An aspartate on a helix stood at the center of this binding site, flanked by a leucine and a tyrosine. The target was the CRISPR-associated endoribonuclease Cas2 from Chloroflexota, and the binder was a 113-residue nanobody. All structures and binding outcomes here were predicted by computation, not measured.

Target sequence: MRTLLIYDIVDDRIRGKVADLCLDYALKRLQYSAFIGDIPRTLSEELWLKISKLVLNQEHSIEMIPICAKDWADHRSSSGKPKPIPIVADDDDGWGERSDDDDQ

Starting nanobody: EVQLVESGGGVVQPGGSLRLSCVASRISSISDIMAWYRQTPGNQRDWLATIFSGDQTQYADSVKGRFTVSRDNAKNTVYLQMNSLRPEDTALYYCRDALNDYWGQGTLVTVSS

Predicted structure:
């Protein structure tokens, strides 16, 4: 059964533990706090219970959504990055030294 | 104290094989859910494989068909058999007890000529 798990968990440590559990259950990361995968219903129920215990008394939201194979086959995804803006070296002289550098 | 101790790492030529072992100490049994991860410098840990209760297994696409996870419950040991190794498999390999939330210290695998 294809399962989508999406969450927003405020505490960084708890959020990290939830991500680890998702990976342990062979879910793949779609986004920072979104995971998808094919797991048996019994394992998805176990995962839900373990996450629910971790987030007890924590500020959180969690959605676990079953997705049928037909609807998943029809999903769309897109990703991309903007083009870098060109840098004109002469303008750096206005702020003193030639201080421009590349962020690594 | 509970420890997961990986072993079996080393230097191997491309195309070679290694078998990693993960032994659990100070716990009554390895958990129902055990996993292998690896990490290269400057990157997050990559999930590789999970073995579940009843010895069901799942693998990351990058290692499927080359790596095999197995366990021996009598020895409290999980194995990762790595075949057809490539230079990009060079990493620190970790064993993980998913049920109890333990990580091992890691064993280094270097694939180079």
């Amino acid at each position: 059964m294809r399962t989508l798990l999406i969450y927003d968990i405020v505490d960084d440590r708890i959020r990290g533990k939830v991500a680890d559990l998702c990976l342990d259950y062979a879910l793949k990361r779609l986004q920072y706090s979104a995971f998808i995968g094919d797991i048996p219903r019994t394992l998805s129920e176990e995962l839900w219970l373990k996450i629910s215990k971790l987030v007890l008394n924590q500020e959180h939201s969690i959605e676990m959504i079953p997705i049928c194979a037909k609807d998943w086959a029809d999903h769309r995804s897109s990703s991309g990055k903007p083009k870098p803006i060109p840098i004109v070296a002469d303008d750096d002289d206005g702020w003193g030294e030639r201080s421009d550098d590349d962020d690594q | 104290e509970v420890q997961l101790v990986e072993s079996g790492g080393g230097v191997v030529q491309p195309g070679g094989s290694l078998r990693l072992s993960c032994v659990a100490s100070r716990i009554s049994s390895i958990s129902d859910i055990m996993a292998w991860y690896r990490q290269t410098p400057g990157n997050q840990r990559d999930w590789l494989a999970t073995i579940f209760s009843g010895d069901q297994t799942q693998y990351a696409d990058s290692v499927k068909g080359r790596f095999t996870v197995s366990r021996d419950n009598a020895k409290n040991t999980v194995y990762l058999q790595m075949n057809s190794l490539r230079p990009e498999d060079t990493a620190l390999y970790y064993c993980r007890d998913a049920l109890n939330d333990y990580w091992g210290q890691g064993t280094l695998v270097t694939v180079s000529s």

Residues are numbered sequentially along each chain, not by an antibody scheme. In the starting model, that aspartate, the target's Asp24, took hydrogen bonds from the binder's Tyr37 and Thr50 and formed a salt bridge with its Arg96. Around it, the target offered nonpolar surface at Leu23, Tyr25, Ala26 and Leu43, and charges at Lys17, Asp20 and Lys28.

## Trial 1: Arg96Lys

Arg96Lys, in the binder's CDR3, appeared to impair predicted binding. Arginine had lain against the target's Asp20 and Asp24, pairing its charge with Asp24. Lysine kept the charge, but the variant could not be placed reliably, suggesting that arginine's reach or broad guanidinium group also mattered. The starting design stayed.

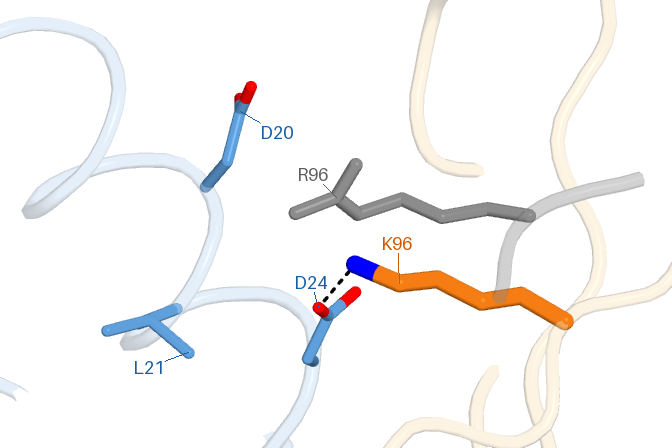
Arg96Lys near target Asp20, Leu21 and Asp24, with the old side chain gray, the new one orange and target residues blue. The close-ups each come from a single predicted structure, whose polar contacts are dashed; the text follows the consensus of the predictions, so the two can differ.

## Trial 2: Gln58Glu

The predicted effect of Gln58Glu, in CDR2, was unfavorable. Glutamine had rested against Ala26 in a target loop, whereas glutamate left the binding position uncertain. A negative charge may have been unwelcome beside that nonpolar residue and the target's nearby Asp38. The edit was dropped.

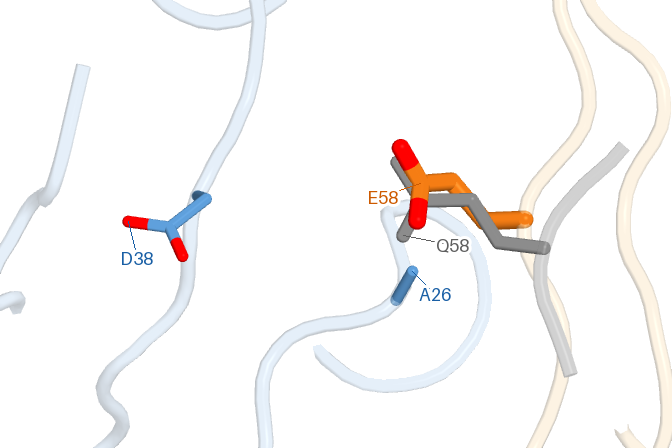
Gln58Glu with target Ala26 and Asp38.

## Trial 3: Arg96Tyr

Arg96Tyr was computed to destabilize binding and was set aside. Tyrosine can donate a hydrogen bond but cannot replace the salt bridge to the target's Asp24, which may explain why no dependable complex emerged.

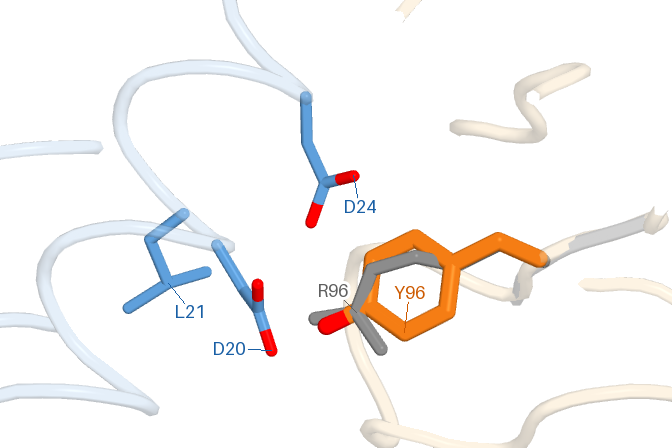
Arg96Tyr laid onto the earlier design's pose, beside target Asp20, Leu21 and Asp24.

## Trial 4: Ala98Lys

With Ala98Lys, in CDR3, predicted affinity fell below that of the best design so far. Alanine had sat against the target's Asp24, and the lysine variant had no well-defined placement. Although its charge complemented aspartate, lysine was perhaps too long for this crowded spot. Alanine stayed.

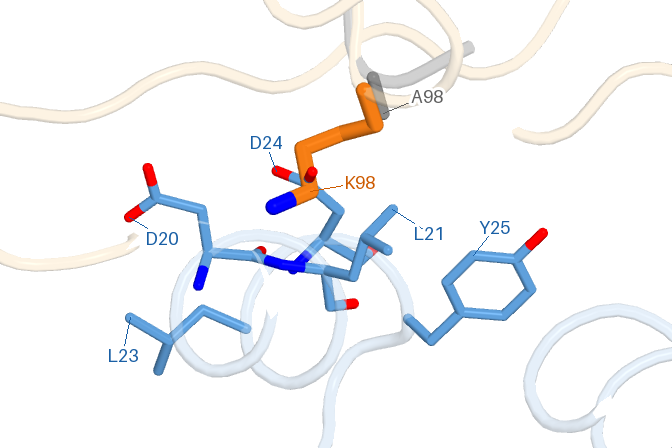
Ala98Lys laid onto the earlier design's pose, among target Asp20, Leu23, Asp24 and Tyr25.

## Trial 5: Gln58Ile

Gln58Ile modified CDR2, and the binder's modelled affinity rose. Isoleucine touched the target's Ala26 just as glutamine had, so the gain plausibly came from presenting a hydrocarbon to alanine's methyl group in place of a polar amide. This became the best design so far.

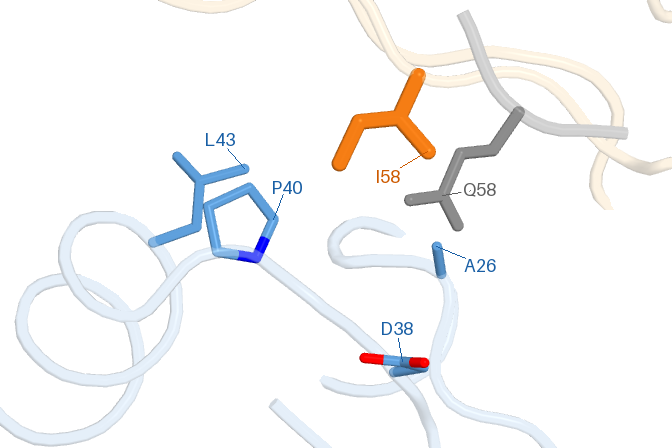
Gln58Ile with target Ala26, Asp38, Pro40 and Leu43.

## Trial 6: Phe52Tyr

Phe52Tyr, in CDR2, greatly weakened the predicted interaction and was discarded. Phenylalanine had nestled against the target's Tyr25 and Leu43. With one added hydroxyl, the binder no longer settled convincingly, perhaps because this hydrophobic patch accommodated a polar group poorly.

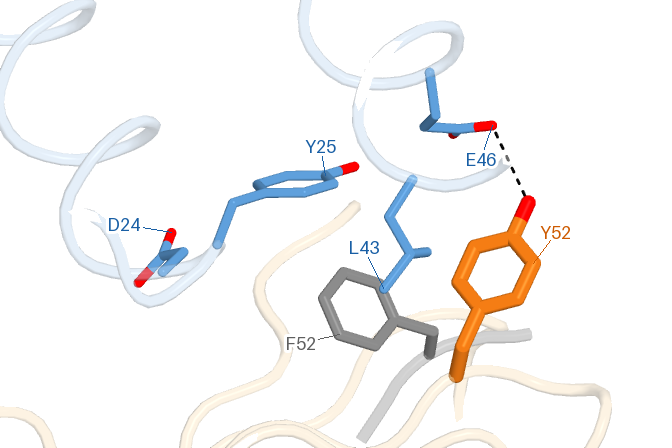
Phe52Tyr with target Asp24, Tyr25, Leu43 and Glu46.

## Trial 7: Ile33Val

Ile33Val, in CDR1, appeared to improve predicted binding. In the best design so far, isoleucine had leaned on the target's Lys50, while valine met Tyr25 instead. The shorter side chain may have fitted the aromatic ring more comfortably, though isoleucine had also reached Tyr25 in the starting model. Val33 was carried forward alongside Ile58.

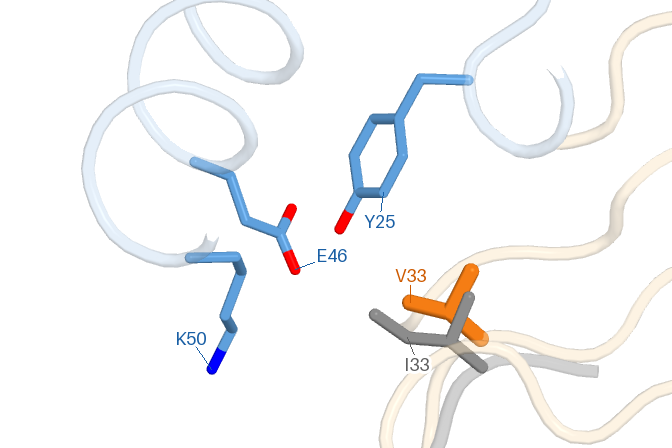
Ile33Val with target Tyr25, Glu46 and Lys50.

## Trial 8: Phe52Tyr

Phe52Tyr, now combined with Val33, had a strongly unfavorable computed effect. Phenylalanine's contacts with the target's Tyr25 and Leu43 again gave way to an uncertain complex. Shortening the binder's residue 33 had evidently not made the hydroxyl acceptable, and Phe52 remained.

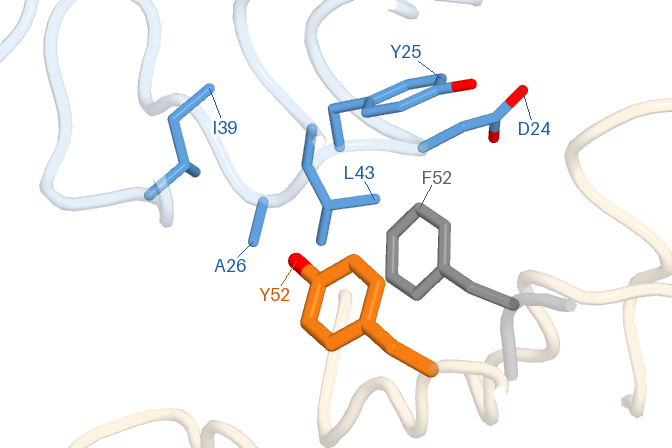
Phe52Tyr with target Asp24, Tyr25, Ala26, Ile39 and Leu43.

## Trial 9: Arg96Ile

Arg96Ile was predicted to destabilize binding severely and was not kept. In this background, arginine touched the target's Asp24 and formed a salt bridge with it. Isoleucine gave no reliable placement, consistent with a short, branched hydrocarbon having little to offer a carboxylate.

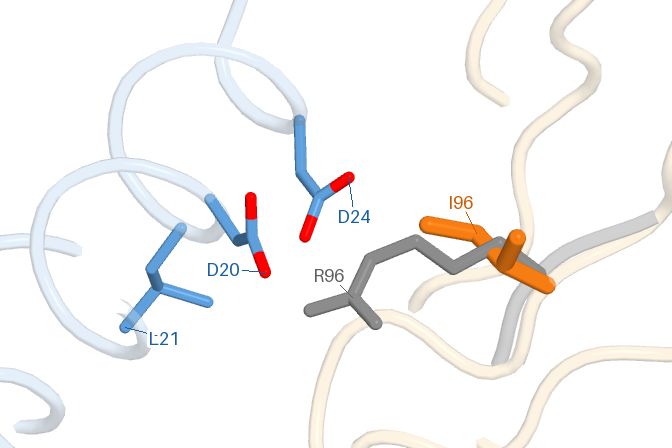
Arg96Ile laid onto the earlier design's pose, beside target Asp20, Leu21 and Asp24.

## Trial 10: Phe52His

Phe52His left expected affinity far below that of the best design so far. Histidine still met the target's Tyr25 and Leu43, and the binder's Arg96 even gained contact with Asp20, so the contacts alone did not explain the loss. A more polar ring probably suited the hydrophobic patch less well. Phenylalanine was retained.

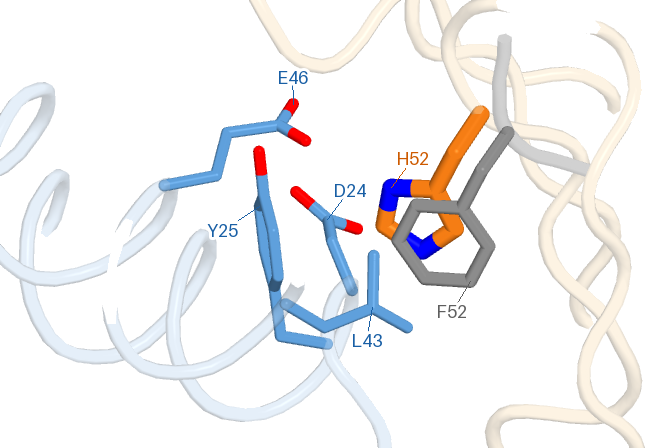
Phe52His with target Asp24, Tyr25, Leu43 and Glu46.

## Trial 11: Leu99Ala

When Leu99Ala was introduced into CDR3, predicted affinity fell. Leucine had lain against the target's Lys50, but alanine made no lasting contact with the target. The binder's Asp32 gained a salt bridge to Lys50, which apparently did not make up for the lost packing. Leucine stayed.

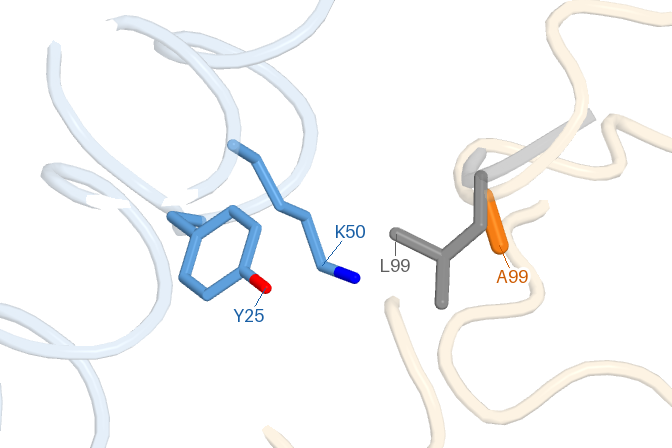
Leu99Ala with target Tyr25 and Lys50.

## Trial 12: Arg96Lys

Arg96Lys, this time alongside Val33 and Ile58, sharply weakened the modelled interaction and was dropped. Where arginine had paired with the target's Asp24, lysine again yielded no trustworthy arrangement. Positive charge alone seemed insufficient in either background.

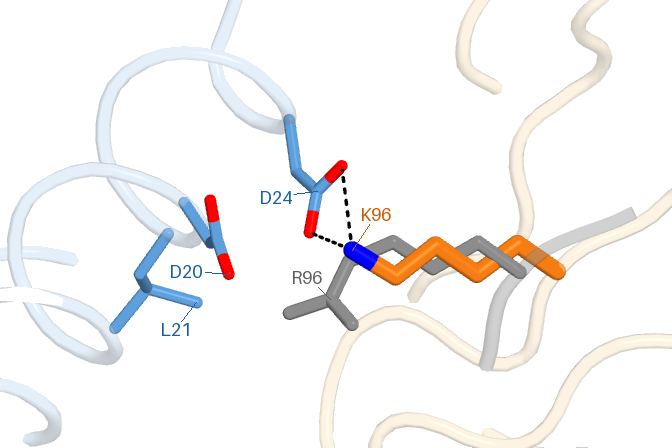
Arg96Lys with target Asp20, Leu21 and Asp24.

## Trial 13: Asp101Pro

Asp101Pro, in CDR3, appeared to impair predicted binding badly. Aspartate had formed a salt bridge with the target's Lys17 while sitting close to the like-charged Asp20. Proline removed that repulsion and still touched Lys17, but lost the bridge. The missing charge pair, proline's constraint on the backbone, or both could have been responsible. The edit was discarded.

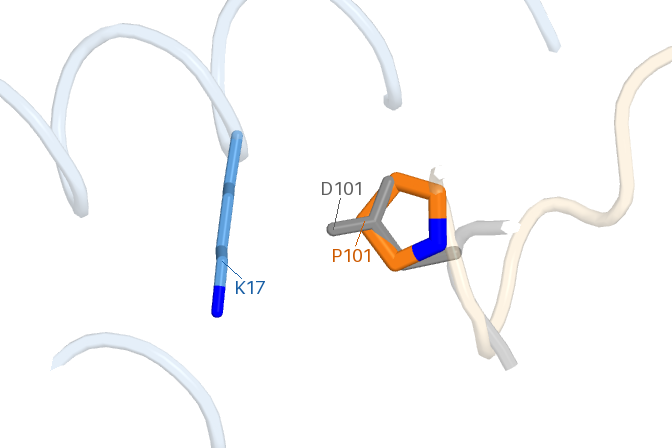
Asp101Pro with target Lys17.

## Trial 14: Arg96Gly

The computed effect of Arg96Gly was highly unfavorable, so arginine remained. Glycine removed the whole side chain that had engaged the target's Asp24, and the binder found no convincing position. With both small and bulky replacements faring poorly, the likely cause was the loss of arginine's particular pairing rather than crowding.

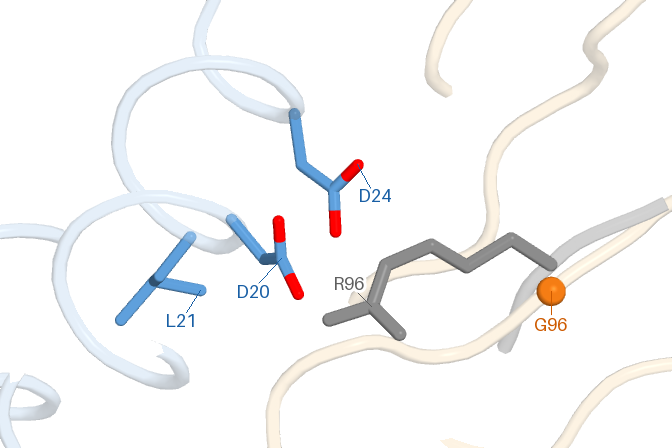
Arg96Gly with target Asp20, Leu21 and Asp24.

## Trial 15: Phe52Trp

Phe52Trp was modelled as strongly destabilizing for binding and was set aside. The larger indole could not be seated reliably where phenylalanine had met the target's Tyr25 and Leu43. Together with tyrosine and histidine, it suggested that aromaticity was not enough, and that the patch preferred a modestly sized, wholly nonpolar ring.

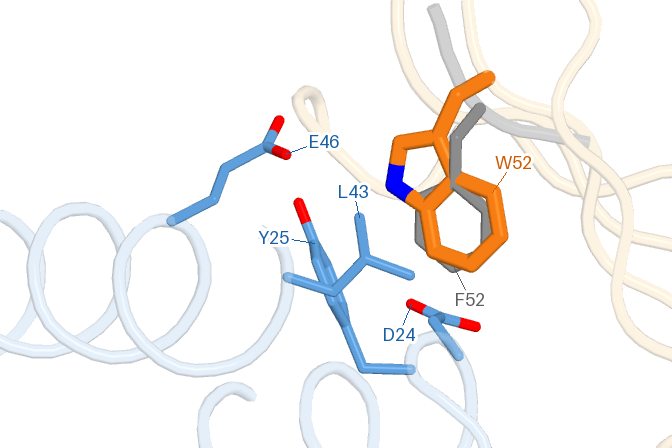
Phe52Trp laid onto the earlier design's pose, beside target Asp24, Tyr25, Leu43 and Glu46.

## Trial 16: Ile58Met

Ile58Met raised predicted affinity above that of the best design so far. Isoleucine had touched only the target's Ala26. Methionine kept that contact and also reached Ile39 on a target strand, so its longer, flexible side chain probably covered more hydrophobic surface. The edit was kept.

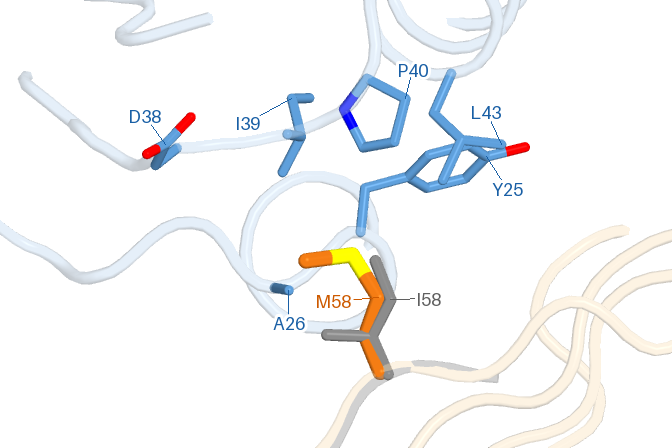
Ile58Met with target Tyr25, Ala26, Asp38, Ile39, Pro40 and Leu43.

## What the predictions favored

The best design overall differed from the start by Ile33Val and Gln58Met. It was predicted to bind far better, with moderate confidence in its modelled interface.

Final nanobody: EVQLVESGGGVVQPGGSLRLSCVASRISSISDVMAWYRQTPGNQRDWLATIFSGDQTMYADSVKGRFTVSRDNAKNTVYLQMNSLRPEDTALYYCRDALNDYWGQGTLVTVSS

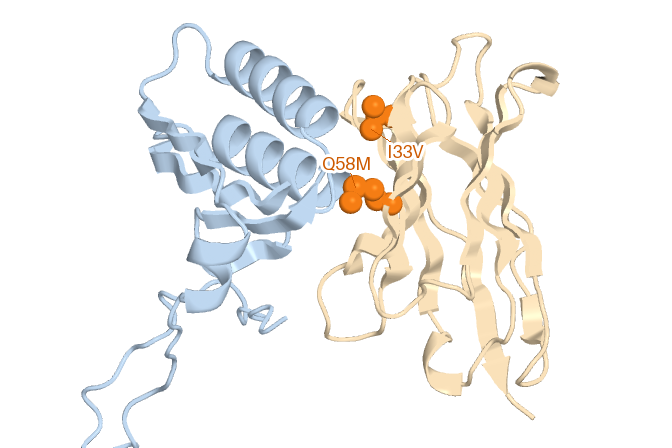
The whole final complex, with the target pale blue, the binder pale orange and side chains that differ from the start as orange spheres.

At the target's Asp24, the predictions favored arginine at binder position 96 and a small alanine at 98. The binder's Tyr37 and Thr50 supplied hydrogen bonds there, its Trp47 covered Leu23 and Ala26, and its Asp61 paired with Lys28, although those four positions were never varied.

On the surrounding surface, the predictions favored well-fitted nonpolar side chains: phenylalanine at 52 against the target's Tyr25 and Leu43, valine at 33 against Tyr25, and methionine at 58 spanning Ala26 and Ile39. The target's lysines were best served, among the options tried, by leucine at 99 against Lys50 and aspartate at 101 opposite Lys17.

The changes to avoid, by these predictions, were replacing Arg96 even with lysine, making the ring at 52 larger or more polar, putting a negative charge at 58 or a long lysine at 98, trimming Leu99 to alanine, and trading Asp101 for proline.